# Side-chain replacements in a minibinder against a GreA/GreB domain protein

The target is a transcription elongation factor GreA/GreB C-terminal domain-containing protein from Candidatus Saccharibacteria.

Target sequence: MSNNAKIYLSKQGMKELKKKISALENNQKKYEAQLRKGEMRDDSLARSEVVARIEGLRADIAEKKFQLENAKVLPASHGTRIKVALGSFVELIDRATGRMMRYQVVESIEADPSEGKISAESPLGRSLIGRKVDEDVSWTAGLNSMQMQLVRIG

Starting binder sequence: MSEEEIERILERVARKLGLYADSLKFLYFHIMSEKDQELMAEFLLSVLRNPEYYPEAKEILKKFASDVFNGVDPEEAVAKFKKKAEKLLKKMKQ

Backbone model:
């Protein structure tokens, strides 16, 4: 359906995607070896579960390999952009308190909010994509809300 | 505790654990109620006094941040955090 969509990753994101693929391939080989050795030949439920795990791993590997093959490496992004895009660094100010917050907007595979990288598909990331400096940005979930101003795009 | 004091604590914990301070501040100031903030502050202070628990505390805080920023309902994310934080607090106080 969305095969025409481009995927953009940092250099580190490319390395991490390759590492994930290798780990999944190793797991697949492990389970395939279990079936070949016949370690569960008397337990058809256990074998069915291992086959299902292998099928899931194959699908995940194929998806990630497709992402890797179609990924474009984001340049080191430095300098002011007109609108927030993938790879942008953003500075936000909380309108209620004046606190500054800084994040990089990235693809979901690269996201780690505890390292300051938020997904473009997350609630905050979606509200940021396409915004210009000085525009309002809001985050709302349940009873929580936060009104922010976008003060810098780098 | 003053706002400046808690900000300094959040920054110290982030630095010691290798976490991003702005994410911890977001969780504290905008996700947590005043009551939950009291637990968070107690948790963070205990972590600072107990470096042997830095890896466990880091994983708890990373999961909390990941849940919230990835769109898990804030009340659910806070509840999960509180359970883990209270458990670790009991261990650190022994």
């Amino acid at each position: 359906m969305s095969n025409n969509a481009k995927i953009y990753l940092s250099k580190q994101g490319m390395k991490e995607l390759k590492k994930k693929i290798s780990a999944l391939e190793n797991n697949q080989k492990k389970y395939e070896a279990q079936l070949r050795k016949g370690e569960m030949r008397d337990d058809s439920l256990a074998r069915s579960e291992v086959v299902a795990r292998i099928e899931g791993l194959r699908a995940d590997i194929a998806e990630k390999k497709f992402q890797l093959e179609n990924a474009k490496v984001l340049p080191a992004s430095h300098g002011t952009r007109i609108k927030v895009a993938l790879g942008s660094f953003v500075e936000l100010i909380d309108r209620a308190t004046g606190r500054m917050m800084r994040y990089q907007v990235v693809e979901s595979i690269e996201a780690d909010p505890s390292e300051g990288k938020i997904s473009a598909e997350s609630p905050l990331g979606r509200s940021l994509i396409g915004r210009k400096v000085d525009e309002d940005v809001s985050w709302t979930a349940g009873l929580n809300s936060m009104q922010m101003q976008l003060v810098r795009i780098g | 505790m003053s706002e400046e004091e808690i900000e300094r604590i959040l920054e110290r914990v982030a630095r010691k654990l290798g976490l991003y301070a702005d994410s911890l501040k977001f969780l504290y100031f905008h996700i947590m109620s005043e009551k939950d903030q009291e637990l968070m502050a107690e948790f963070l202070l205990s972590v600072l006094r107990n470096p042997e628990y830095y890896p466990e505390a880091k994983e708890i805080l990373k999961k909390f941040a990941s849940d919230v920023f990835n769109g898990v309902d804030p009340e659910e994310a806070v509840a999960k955090f509180k359970k883990k934080a209270e458990k670790l607090l009991k261990k650190m106080k022994q």

Every structure and binding outcome described here is a computational prediction, not a measurement.

1. The starting binder, serving as parent, receives tyrosine in place of Asn70 in helix 4. Predicted binding is impaired. Asn70 only grazes target Pro123, whereas tyrosine rests on target Pro113; this added contact does not explain the decline.

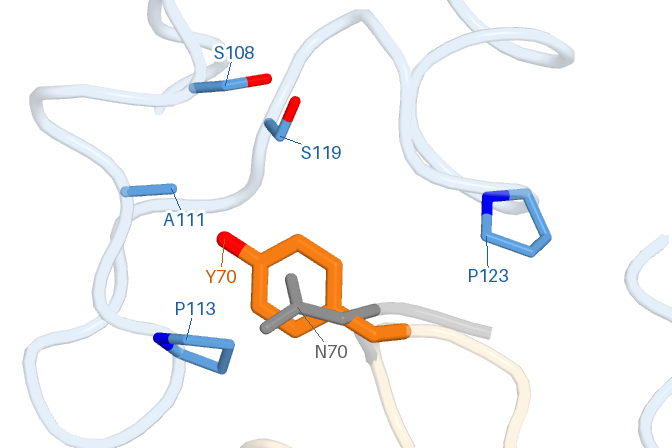
Tyrosine in place of Asn70 near target Pro113 and Pro123, with the old side chain gray, the new one orange and target residues blue. Dashes in these pictures mark polar contacts in a single prediction; only those that persist from model to model count as bonds in the text.

2. Leucine replaces both loop residue Tyr20 and Phe29 in helix 2, and asparagine replaces Ser66 in helix 4. Versus the parent, this design is predicted to be a far weaker binder. No reliable complex emerges. In the parent, Tyr20 lies against target Arg102, Tyr103, Glu115 and Gly116, Phe29 against target Arg99, and Ser66 just reaches target Pro113. Removing two aromatic rings may be costly, but neither loss is tested alone.

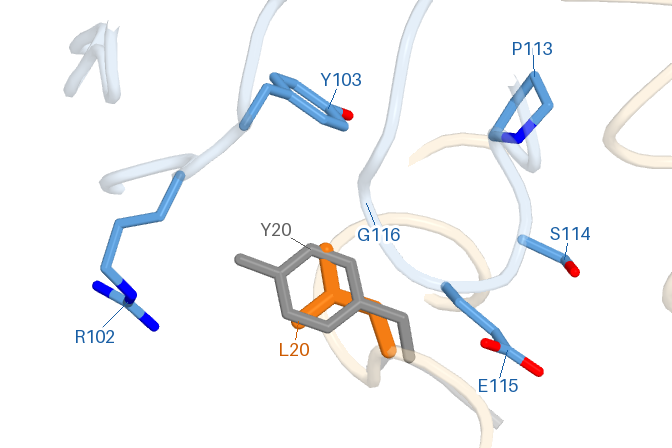
Leucine in place of Tyr20, with target Arg102, Tyr103 and Glu115.

3. This design has histidine in place of Tyr20 and aspartate in place of Ala65 in helix 4. It is predicted to bind less tightly than the parent. Histidine keeps the hydrogen bond to the target's Arg102 backbone but no longer packs against that residue. Asp65 adds a hydrogen bond to the target's Ser114 backbone, though confining a charge there could carry a cost.

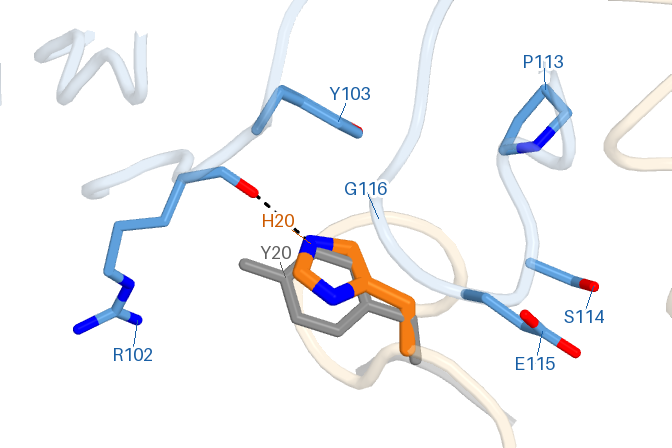
Histidine in place of Tyr20, with target Arg102, Tyr103 and Ser114.

4. Tyrosine in place of His30, in helix 2, appears to boost predicted binding greatly. Both residues hydrogen-bond to target Asp94 and Asn144 and lie on Met146, but tyrosine also packs against target Asp94 and Met148. The larger ring probably covers the methionines better while still offering a polar group to the aspartate. Binder Ser23 also gains hydrogen bonds to target Tyr103. This design becomes the parent.

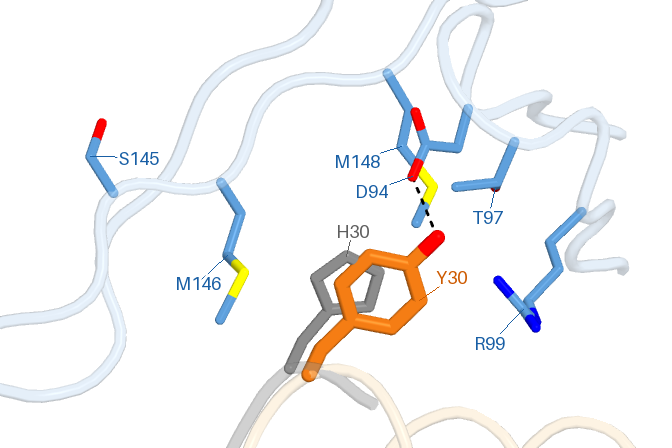
Tyrosine in place of His30, with target Asp94, Met146 and Met148.

5. With isoleucine in place of Phe26 in helix 2, the design is predicted to perform on par with the parent. Isoleucine retains the contacts with target Met101 and Trp139 and adds Tyr103, suggesting that nonpolar bulk matters more here than aromaticity. Phe26 stays.

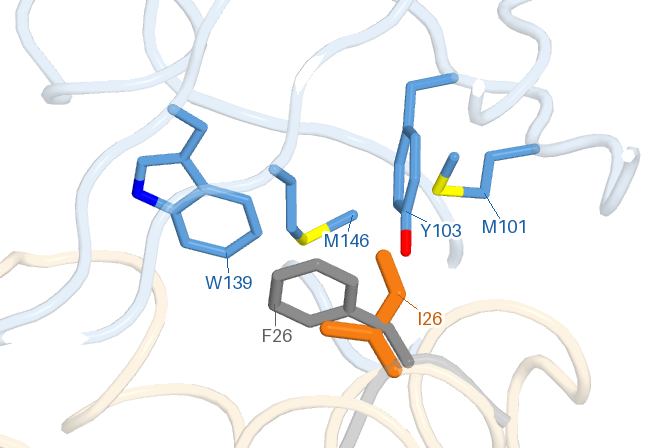
Isoleucine in place of Phe26, with target Met101, Tyr103 and Trp139.

6. Valine replaces Ile9 in helix 1, and arginine replaces Lys62 in helix 4. Modelled binding is improved. Neither residue at position 9 has a lasting target contact, and arginine rests on target Ser114 as lysine does, so the contacts leave the gain unexplained. Both replacements pass into the parent.

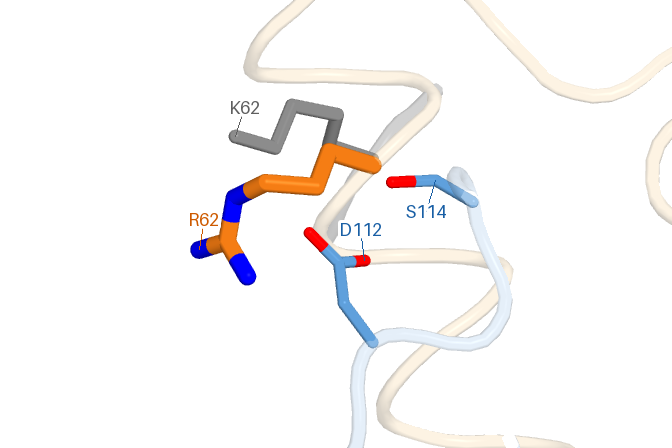
Arginine in place of Lys62, with target Asp112 and Ser114.

7. Helix 4 receives arginine in place of Ala65, threonine in place of Ser66 and glutamate in place of Phe69. The result is expected to be a much weaker binder than the parent. It has no dependable bound position. Ala65 and Ser66 only brush the target, but Phe69 sits among target Met101, Tyr103, Pro113 and Ile118. A charge in that nonpolar patch is a plausible cause, although the bulky Arg65 could contribute.

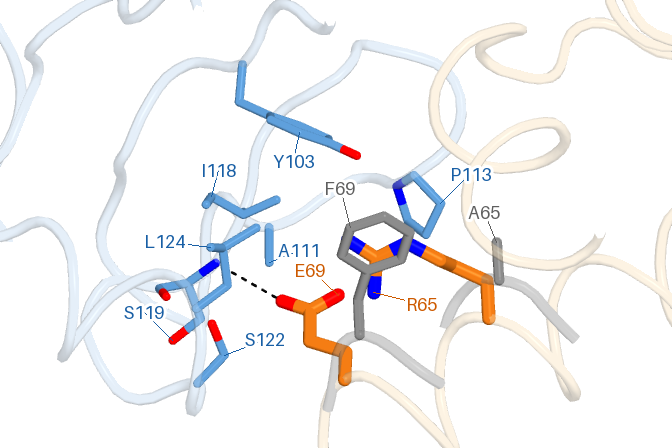
Glutamate in place of Phe69 and arginine in place of Ala65, with target Tyr103, Pro113 and Ile118.

8. Proline replaces loop residue Leu19, while threonine replaces Ser23 and tyrosine replaces Phe26 in helix 2. With all three, the design is predicted to bind far less tightly than the parent. The complex cannot be modelled with confidence. Proline might distort the loop beside target Ser114, or the Tyr26 hydroxyl might suit target Met101, Trp139 and Met146 poorly. The effect on position 23's hydrogen bonds is unknown.

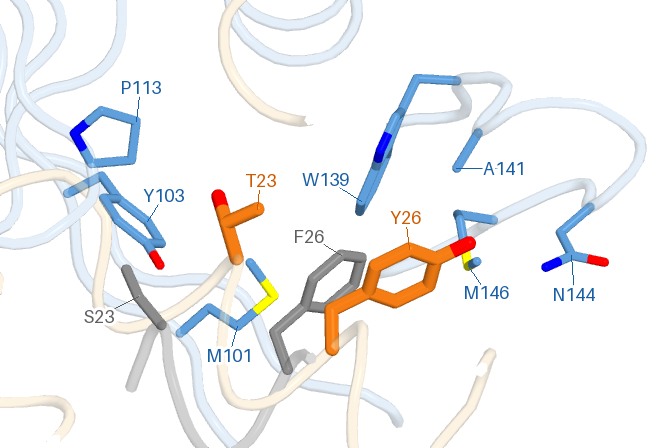
Tyrosine in place of Phe26 and threonine in place of Ser23, overlaid on the parent's pose near target Tyr103, Pro113 and Trp139.

9. Phenylalanine in place of Tyr20, with glutamate in place of loop residue Asp73, appears to compromise predicted binding severely. Phenylalanine keeps most of the packing but loses the hydrogen bond to the target's Arg102 backbone, and binder Ser23 loses its bonds to target Tyr103. Position 73 skims target Gly142 either way, so the missing hydroxyl is the likelier cause.

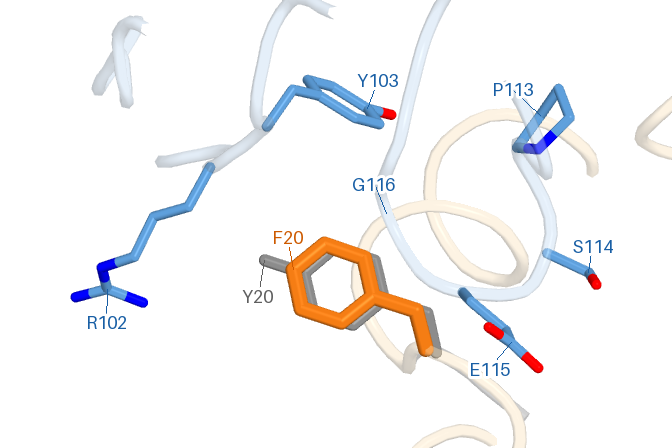
Phenylalanine in place of Tyr20, with target Arg102, Tyr103 and Glu115.

10. A design with phenylalanine in place of Leu19 and tyrosine in place of Phe69 is computed to perform about as well as the parent. Phe19 settles on target Ser114. Tyr69 trades target Met101 for Trp139 and hydrogen-bonds to target Tyr103, while binder Ser23 loses its bonds to that residue. These exchanges may cancel, and neither replacement is kept.

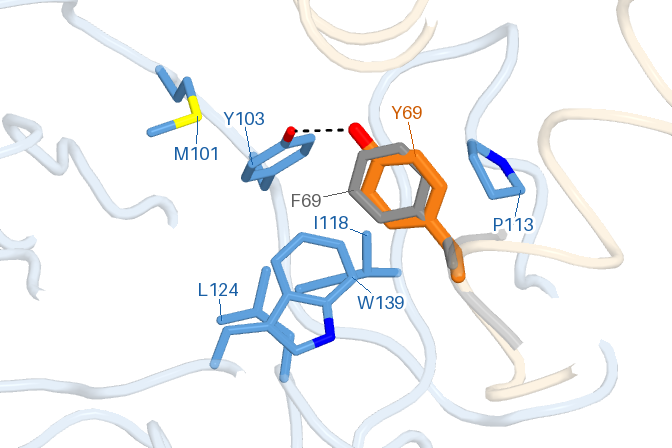
Tyrosine in place of Phe69, with target Met101, Tyr103 and Trp139.

11. Histidine alone is put in place of Tyr20. Modelled binding is impaired. The hydrogen bond to the target's Arg102 backbone survives, but packing on target Arg102 and Ser114 disappears, as do the bonds from binder Ser23 to target Tyr103. The smaller ring seems to fill this site less well.

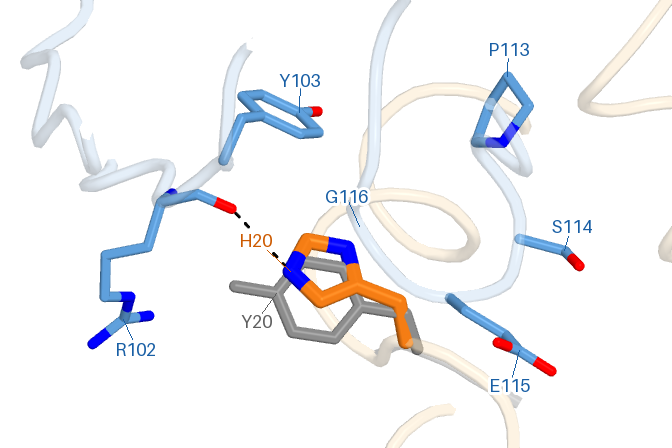
Histidine in place of Tyr20, with target Arg102, Ser114 and Glu115.

12. Methionine replaces Leu19 and aspartate replaces Tyr20. Relative to the parent, this is predicted to be a far weaker binder. Met19 rests on target Ser114, but Asp20 loses contact with target Arg102 and Tyr103. Its short side chain also brings a negative charge beside target Glu115, which is likely unfavorable.

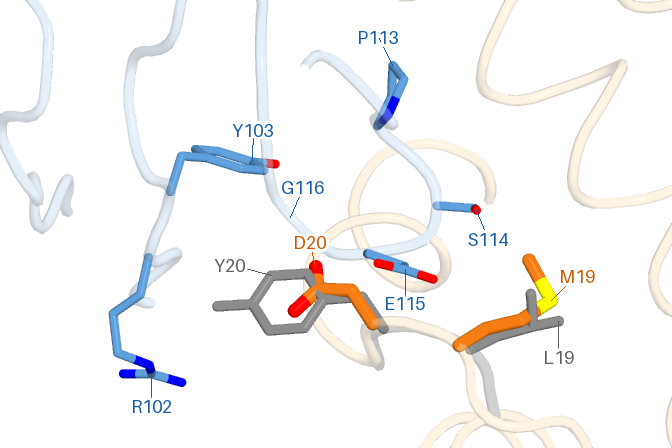
Aspartate in place of Tyr20 and methionine in place of Leu19, with target Arg102, Ser114 and Glu115.

13. Glutamate replaces Asp22 in helix 2, valine replaces Ala65 and threonine replaces Asp73. The combination is expected to bind less tightly than the parent. Glu22 reaches target Met101 and keeps the hydrogen bond to the target's Arg102 backbone, but loses the salt bridge, perhaps because it is too long. Val65 packs on target Pro113 and Ser114, and Thr73 makes no steady contact. Their separate effects are unresolved.

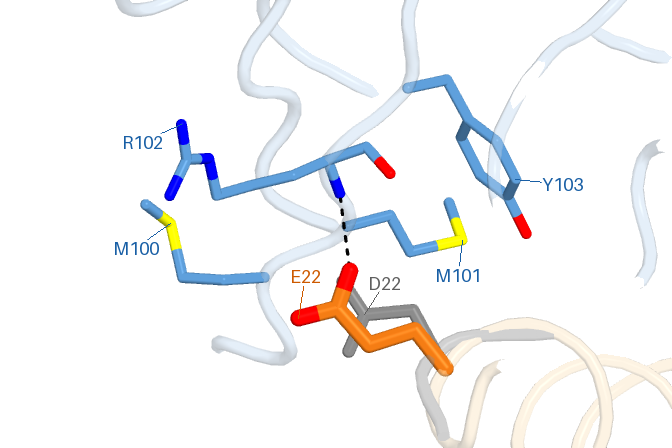
Glutamate in place of Asp22, with target Met101 and Arg102.

14. Leucine replaces Glu7 in helix 1, serine replaces Asn70 and proline replaces Asp73. These appear to compromise predicted binding heavily. The binder shifts on the target, Ser70 makes only glancing contacts and Pro73 has no steady partner. Leucine cannot keep the salt bridge to target Arg99; this loss, or a loop stiffened by proline, could underlie the shift.

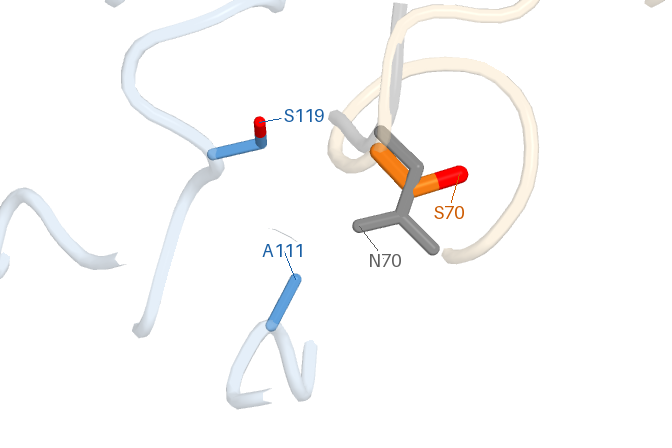
Serine in place of Asn70 near target Ala111 and Ser119, with the parent overlaid on the new pose.

15. With histidine in place of Tyr20, threonine in place of Ser23 and leucine in place of Phe64 in helix 4, the design is predicted to outperform the parent. His20 preserves the bond to the target's Arg102 backbone. Thr23 keeps serine's hydrogen bonds to target Tyr103 and Pro113 and, with its extra methyl group, packs on target Pro113 and Ser114. Position 64 has no steady target contact. Since histidine alone is unfavorable, threonine may compensate for the smaller ring, though an indirect effect of Leu64 remains possible. All three enter the parent.

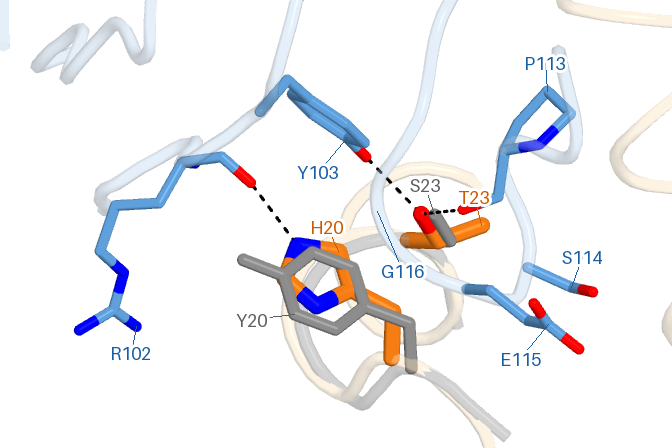
Histidine in place of Tyr20 and threonine in place of Ser23, with target Arg102, Tyr103, Pro113 and Ser114.

16. Glutamine is put in place of Asn70. Predicted binding is essentially unchanged. Both amides only graze target Pro123, consistent with a peripheral position, and Asn70 stays.

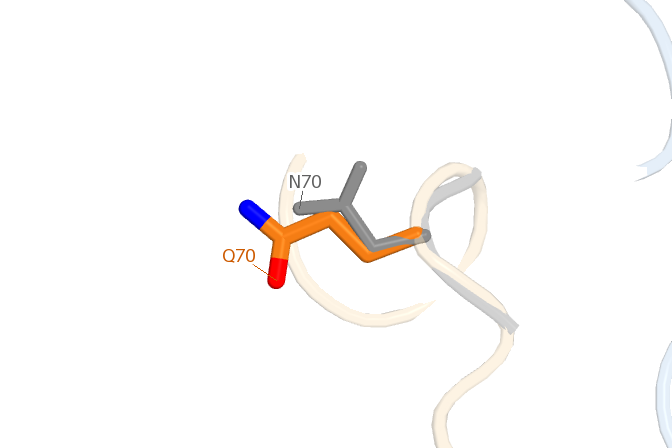
Glutamine in place of Asn70, with no target residue near enough to draw.

Design 15 is the best overall and is predicted to bind far better than the starting binder. It carries Val9, His20, Thr23, Tyr30, Arg62 and Leu64.

Final binder sequence: MSEEEIERVLERVARKLGLHADTLKFLYFYIMSEKDQELMAEFLLSVLRNPEYYPEAKEILRKLASDVFNGVDPEEAVAKFKKKAEKLLKKMKQ

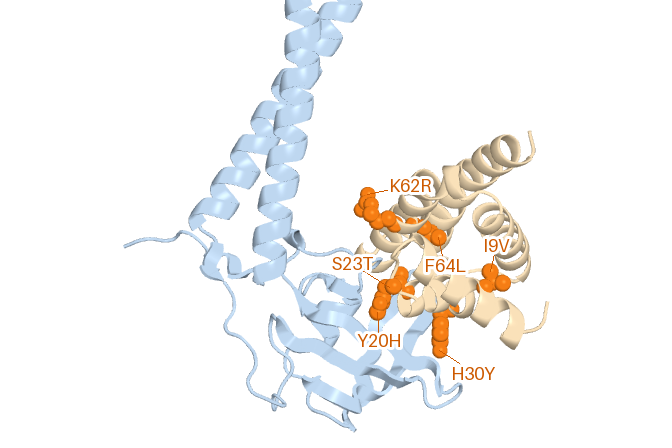
The final complex, with the target pale blue, the binder pale orange and side chains that differ from the start as orange spheres.

The predictions favor an interface carried by the loop at binder position 20 and by helices 2 and 4. The clearest gain is tyrosine at 30, which hydrogen-bonds to target Asp94 and Thr97 while covering Met146 and Met148. Position 20 favors a ring able to hydrogen-bond to the target's Arg102 backbone: tyrosine, or histidine when accompanied by Thr23 and Leu64. Position 23 suits a small hydroxyl side chain beside target Tyr103 and Pro113. The nonpolar surface around target Met101, Ile118 and Trp139 suits phenylalanine or isoleucine at 26 and an aromatic ring at 69. Binder Glu3 and Glu7 pair with target Arg99, and binder Asp22 with target Arg102.

On evidence mostly from combined replacements, the predictions disfavor losing the hydrogen-bonding ring at 20, placing charges at 65 or 69, breaking those salt bridges and introducing proline at 19 or 73. Tyrosine at 70 is unfavorable even alone.